The target is a DUF4254 domain-containing protein from Nocardia: MATAYAGDNDTIGALPSVSVLLRAFRSSDAPPGDHPVLEAARQLVRCHELRLHAYRDAHAPQVTSARVASCSQTVDGIDRERAVLAERIDIWVADNIAHRAGASLHTETLGAVIDRMAGKWVAAQHAIGLGAATPPLEDVAGSALTGEAHLHWVRLAELADGYQDLIIDIAEHRRRLPVF

The starting binder is a 74-residue minibinder: MSKQERFLERFKERFPPYPDLVKIVNLLLWIAGDDPELFKVLAKALKKAAEKLEPKDSSDVEWLEQEIDEIVNE

Here is the predicted structure of the unmutated complex.
């Protein structure tokens, strides 16, 4: 059962626990020989950070058309790198997670799941930084913590619950991941 | 039962009208794991988020401070 509790296991079956995955999202420093899924996950977070930065640059005041085109090319390169990283996760799954023909097929690849989580992680982290100041009372309704900030945190929590449930079900042979 | 699990159960009992906040609390406990320094940082962020739900008296904030202190010092 996927509970709201922090686990003390580094993995569930062959896959990293949600706690370990989330801490990997937070940390830029990977230990030597770390789990390949975690290595790709850290790089996906970096990709999403760079993508957000390029998006903000493209919408800066007085931005030139040349700068917007440059930012668009940067985003395209980042999206190609995200695809490579997600594929790396999926290849690892194909090589290391046994196929269980009787298990229900999950609709997304693990690479796609983790990429989506990394994106929400970045969105939630930037929303926290935006809401740190204590505003005047007239700003309270939206300014100390925007509706977008709260929603990002809730969405990330829902994705984390889903990931935890998925890897438990895989370990107990109730679900299997798409492999290509 | 871990410190984090006990905290989450007491939090659910104290703040039942806020299911989205409970989801955020569980997420942050997963992030903290067994790192007490990280737990303290995230617990302060949780306290601030709970204040944004406009608790109607200071006892909610004071309760959070006491629970966090008990878990950190345990």
């Amino acid at each position: 059962m996927a509970t709201a509790y922090a686990g003390d296991n580094d993995t569930i079956g062959a896959l990293p626990s949600v706690s370990v995955l989330l801490r990997a999202f937070r940390s830029s420093d990977a230990p030597p020989g770390d789990h390949p899924v975690l290595e790709a996950a850290r790089q996906l977070v970096r990709c999403h950070e760079l993508r957000l930065h390029a998006y903000r640059d493209a919408h800066a005041p007085q931005v030139t058309s040349a700068r917007v085109a440059s930012c668009s090319q940067t985003v395209d390169g980042i999206d190609r790198e995200r695809a490579v990283l997600a594929e790396r996760i999926d290849i690892w799954v194909a090589d290391n997670i046994a196929h269980r023909a009787g298990a229900s097929l999950h609709t997304e690849t693990l690479g796609a799941v983790i990429d989506r989580m990394a994106g929400k992680w970045v969105a939630a982290q930037h929303a926290i930084g935006l809401g740190a100041a204590t505003p005047p009372l007239e700003d309270v309704a939206g300014s100390a913590l925007t509706g977008e900030a709260h929603l990002h945190w809730v969405r990330l929590a829902e994705l984390a619950d889903g990931y935890q449930d998925l890897i438990i079900d895989i370990a107990e042979h109730r679900r299997r991941l798409p492999v290509f | 039962m871990s410190k984090q699990e006990r905290f989450l159960e007491r939090f659910k009992e104290r703040f039942p009208p806020y299911p989205d906040l409970v989801k955020i609390v569980n997420l942050l406990l997963w992030i903290a794991g067994d790192d007490p320094e990280l737990f303290k940082v995230l617990a302060k962020a949780l306290k601030k988020a709970a204040e944004k739900l406009e608790p109607k008296d200071s006892s909610d904030v004071e309760w959070l401070e006491q629970e966090i202190d008990e878990i950190v010092n345990e």

The site is a helical surface that mixes hydrophobic side chains with charged ones. The binder meets it mainly through helix 2, where I24, L27, W30 and I31 cover a patch including the target's L22, W121, W153 and V154, and K23 pairs with the target's E158. Nothing here has been assayed: all structures and effects on binding are computed.

## Candidate 1

Against the starting design, I31L+L38E likely wins on binding. In helix 2, L31 keeps isoleucine's contacts with the target's L22 and W121, reaches R26 and L137, and makes backbone hydrogen bonds to R23 and R26. In helix 3, L38 only grazes the target's R26, whereas E38 forms a salt bridge with it and rests against L137. An acid plausibly suits this basic edge, though the mutations are not tested separately. This becomes the parent sequence.

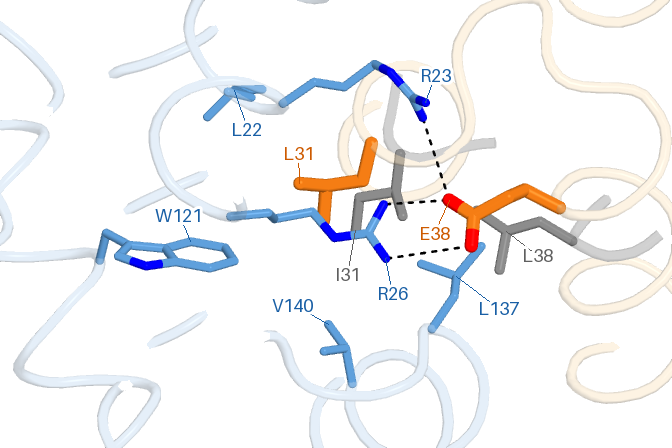
I31L+L38E near the target's R23, R26 and L137, with old side chains gray, new ones orange and target residues blue. Each close-up shows one of several predicted models, with close polar atoms joined by dashes; only those that persist from model to model count as bonds in the text.

## Candidate 2

In silico, I24L+L31R+A49R should sharply lower affinity. No reliable pose emerges. All three positions make hydrophobic contacts in the parent sequence, with A49 of helix 3 against the target's L145. Arginine may be too large and charged for such places, particularly near the target's own arginines. The parent sequence stays.

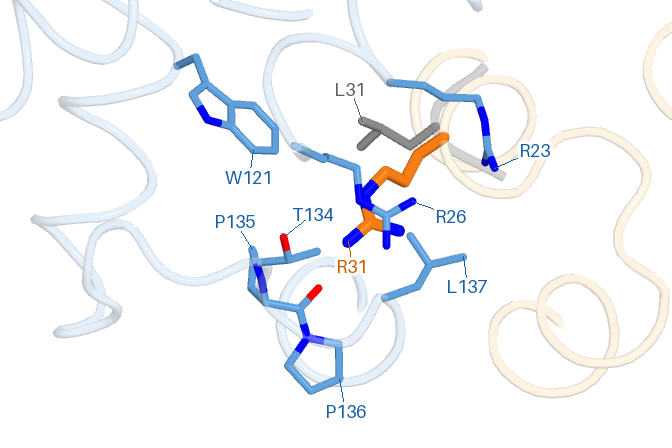
L31R laid onto the earlier pose, near the target's R23, R26 and W121.

## Candidate 3

L27M+E38R makes for a worse predicted binder and is dropped. M27, in helix 2, still touches the target's L156 and A157 but trades L22 for W153. R38 gives up the salt bridge to the target's R26 and puts positive charge near R23, while the binder's L31 loses its backbone hydrogen bonds. Repulsion is a reasonable explanation, although methionine may contribute.

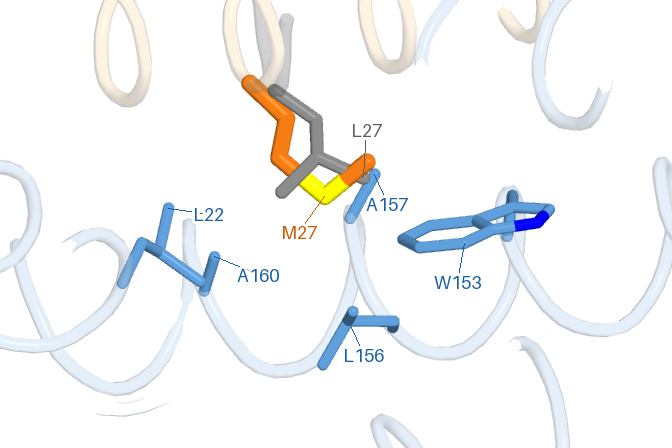
L27M among the target's L22, W153, L156 and A157.

## Candidate 4

The L21F+L31I variant should bind about as well as the parent sequence, which is retained. F21, in helix 2, turns a glancing contact with the target's L145 into a fuller one. I31 keeps the target's L22, R26 and W121 but loses L137 and the backbone hydrogen bonds. The effects may cancel, or both may be small.

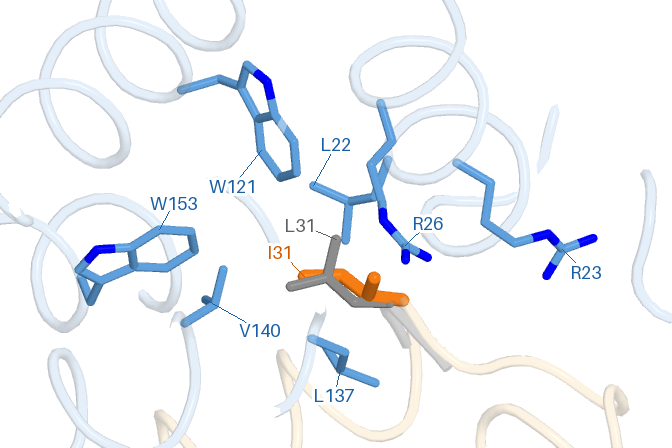
L31I beside the target's L22, R26 and W121.

## Candidate 5

Against the parent sequence, I24V+V72I likely wins on binding. The smaller V24 holds the target's A144 and V154 but releases L145 and W153. Nearby, the binder's L27 gains W153 and its L28 gains A144, so trimming one side chain may let its neighbors settle. Position 72, in helix 4, has no lasting target contact either way, though an indirect effect is possible. Both mutations carry forward.

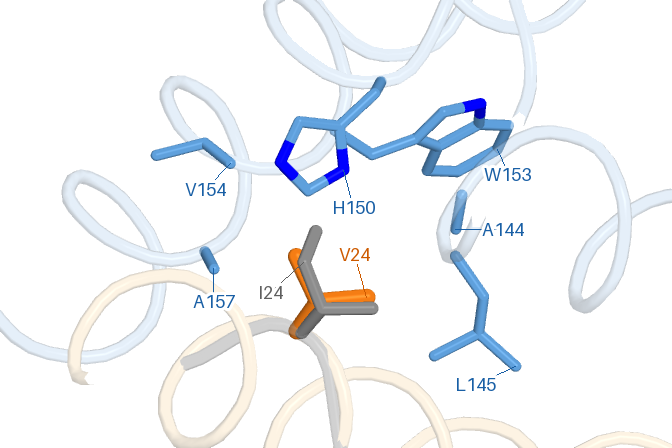
I24V near the target's A144, W153 and V154.

## Candidate 6

In silico, E5A+G33D+E38M should lower affinity. A5, in helix 1, loses glutamate's contact with the target's T3. The loop residue D33 gains a salt bridge to the target's R23, but M38 forfeits those that E38 now makes to both R23 and R26. The binder's L31 also loses its backbone hydrogen bonds. An acid in the loop apparently cannot offset these losses, and the parent sequence stands.

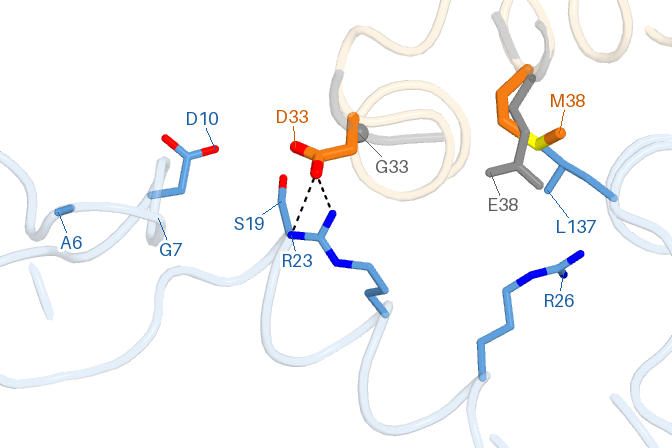
E38M+G33D near the target's S19, R23 and R26.

## Candidate 7

L27F+E38M makes for a much worse predicted binder, with no dependable pose, and is discarded. L27 normally sits among the target's L22, W153, L156 and A157, where an aromatic ring may not fit. Methionine also removes the charge at binder position 38.

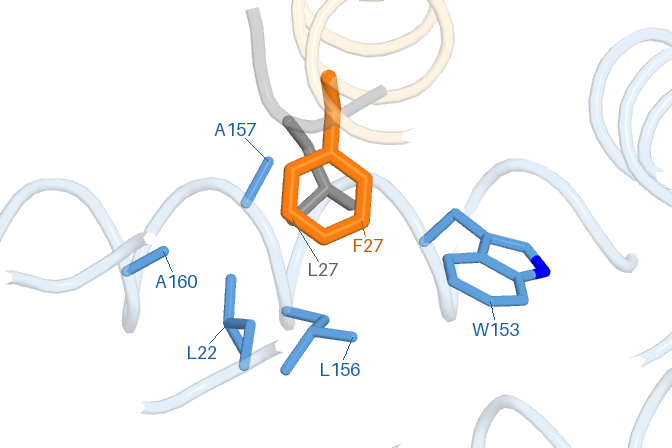
L27F amid the target's L22, W153 and L156.

## Candidate 8

The L27R+E38Y variant should bind far less tightly than the parent sequence, which remains. Again the complex cannot be placed with confidence. R27 would bring charge into a hydrophobic pocket, and Y38 cannot form salt bridges with the target's arginines. Either could be responsible.

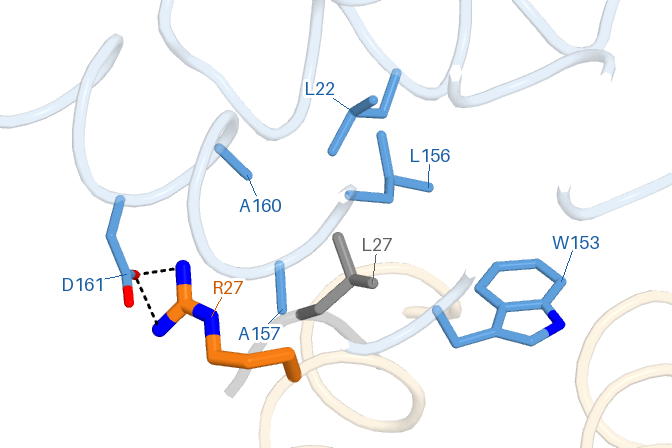
L27R near the target's L22, W153 and D161.

## Candidate 9

Against the parent sequence, L27I+K52F likely loses heavily on binding and is set aside. I27 touches the same target residues as leucine, and F52 in helix 3 meets the target's T146 as lysine does. Elsewhere, the binder's E38 loses its bridge to R23, and its L31 loses R26. Isoleucine's branching may shift the helix, but the contacts hardly explain so large a drop.

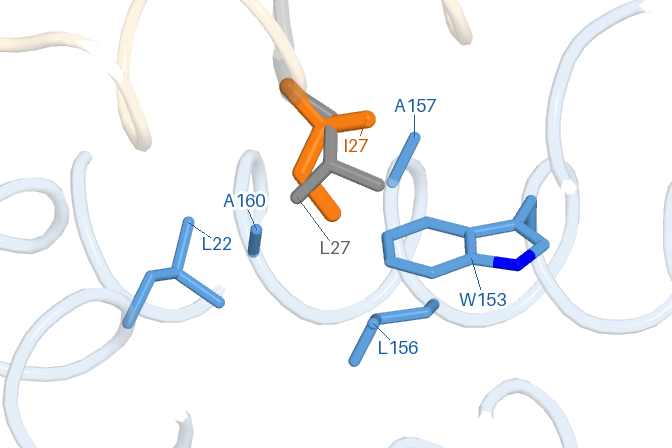
L27I against the target's L22, W153, L156 and A157.

## Candidate 10

In silico, L8K+L27A+A49V should greatly lower affinity, so the parent sequence is kept. No trustworthy pose is found. A27 probably leaves the pocket underfilled, and V49 may crowd the target's L145. L8, in helix 1, makes no stable target contact, but lysine there could disturb the binder's fold.

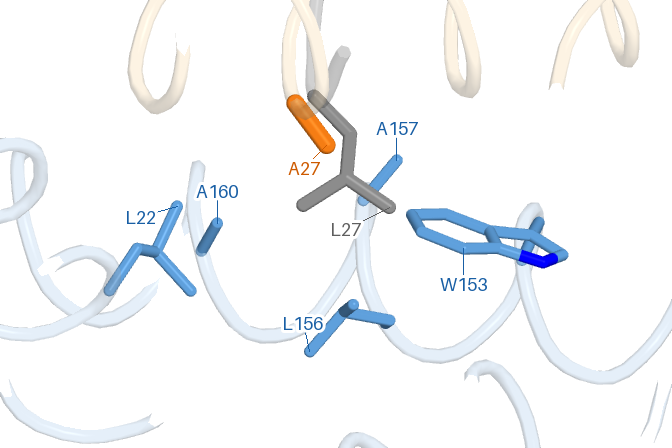
L27A facing the target's L22, W153 and L156.

## Candidate 11

L31Y+E38L+L46F makes for a far worse predicted binder and is not kept. Its pose is uncertain, so we can only reason from the old contacts. Rings replace the leucines that meet the target's W121 (from position 31) and L145 (from position 46, in helix 3), possibly crowding both, and the acid at 38 is gone.

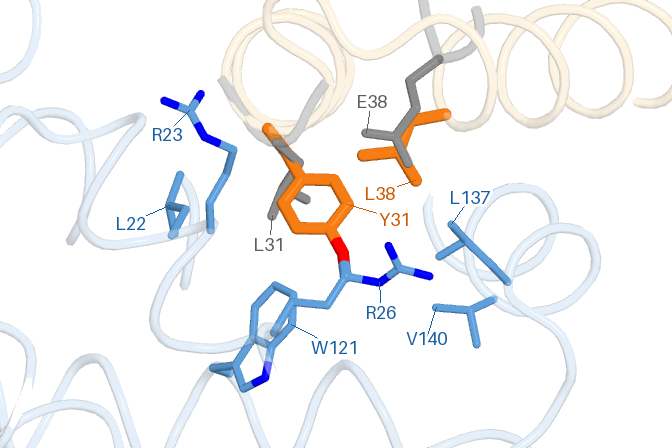
L31Y+E38L near the target's R23, R26, W121 and L137.

## Candidate 12

The N26L+E38L variant should bind much less tightly than the parent sequence, which stays. Binder position 26, in helix 2, only brushes the target's D161 before and after. L38 keeps the target's L137 but loses the salt bridges, and the binder's L31 again loses its backbone hydrogen bonds. This points toward the charge at 38, without isolating it.

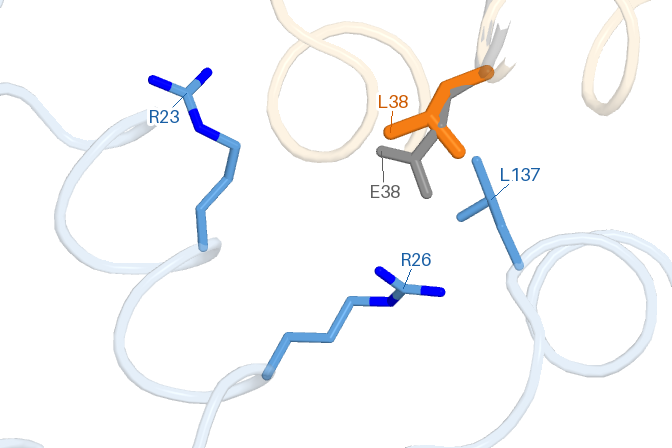
E38L beside the target's R23, R26 and L137.

## Candidate 13

Against the parent sequence, A32V+V41E+D57E likely wins on binding. V32, in helix 2, keeps alanine's backbone hydrogen bond to the target's R23 and adds contact with L137. E41, in helix 3, retains the target's L137 but leaves E138, while loop position 57 stays off the interface. The binder's L21 and V24 gain L145, and its L28 moves from A141 and A144 to W153. Better hydrophobic coverage may explain the gain, though no single mutation can be credited. This is the new parent sequence.

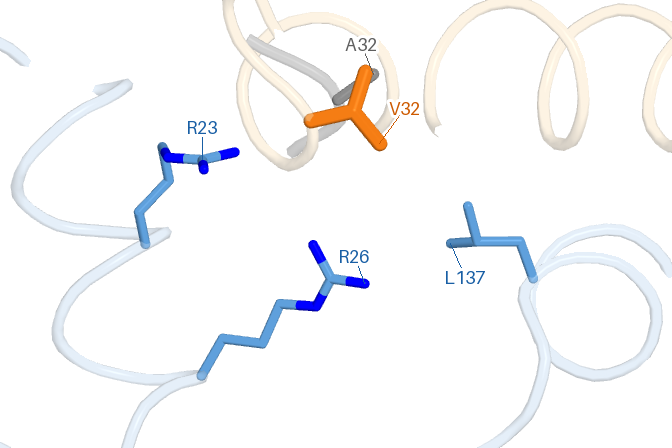
A32V near the target's R23, R26 and L137.

## Candidate 14

In silico, S2T+L8M should strongly lower affinity, and it is dropped. Neither binder position holds a target contact, before or after. The binder's L28 shifts back from W153 to A141 and A144, and its V24 loses L145. An indirect effect is conceivable, but the contacts do not explain the size of the loss.

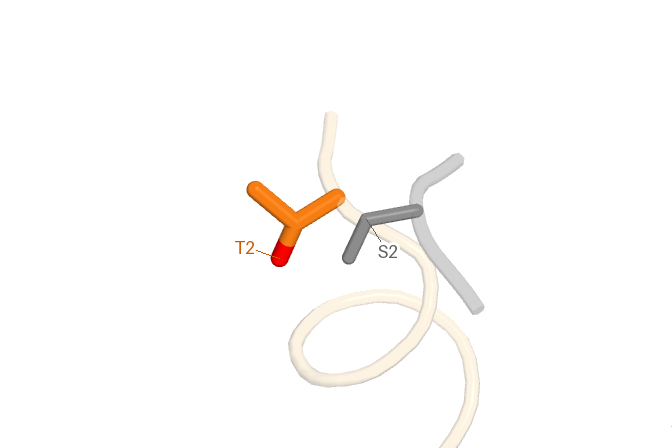
S2T, with no target residue close enough to draw.

## Candidate 15

R6E+D20N makes for a much worse predicted binder and is not adopted. Position 6, in helix 1, stays clear of the target. N20, in helix 2, keeps the target's V154 and removes a like-charge pairing with E158, which ought to help. The binder's V24 and L28 shift as in candidate 14, but the cause of the loss is unclear.

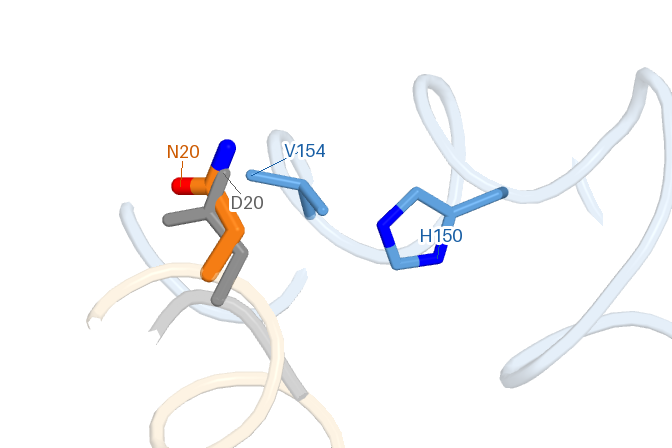
D20N beside the target's H150 and V154.

## What the target wants

The best design is candidate 13, predicted to bind far better than the start and modelled with a confident interface. It carries I24V+L31... relative changes summarized as I24V+I31L+A32V+L38E+V41E+D57E+V72I: MSKQERFLERFKERFPPYPDLVKVVNLLLWLVGDDPEEFKELAKALKKAAEKLEPKESSDVEWLEQEIDEIINE

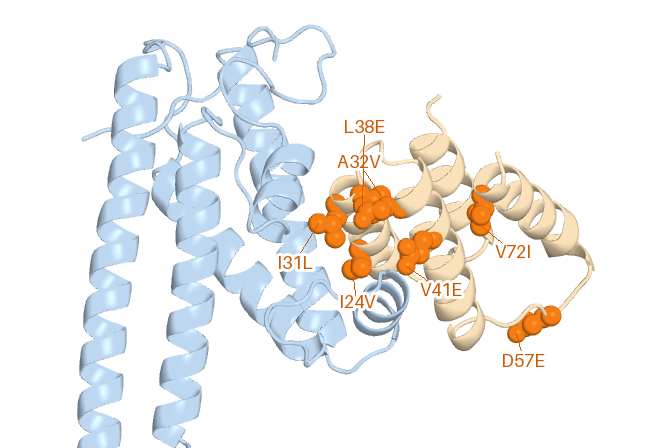
The final complex, with the target pale blue, the binder pale orange and side chains that differ from the start as orange spheres.

The predictions favor a helix 2 with moderately sized aliphatic side chains: valine at 24, leucine at 27 in the pocket by the target's L22 and W153, leucine or perhaps isoleucine at 31, and valine at 32 against L137. The binder's W30 covers a broad patch including the target's V18, L22 and A160, though it is never varied.

Around this core, they favor glutamate at binder position 38, facing the target's R23 and R26. The binder's K23 and K48, also never varied, pair with the target's E158 and E138, while its L46 and A49 cover L145.

Avoid replacing L27 or E38, or putting large or charged side chains at 31 and 49. Every candidate that does so is predicted to bind worse, although always alongside other mutations. Treat helix 1 cautiously too, since distance from the interface does not guarantee a harmless change.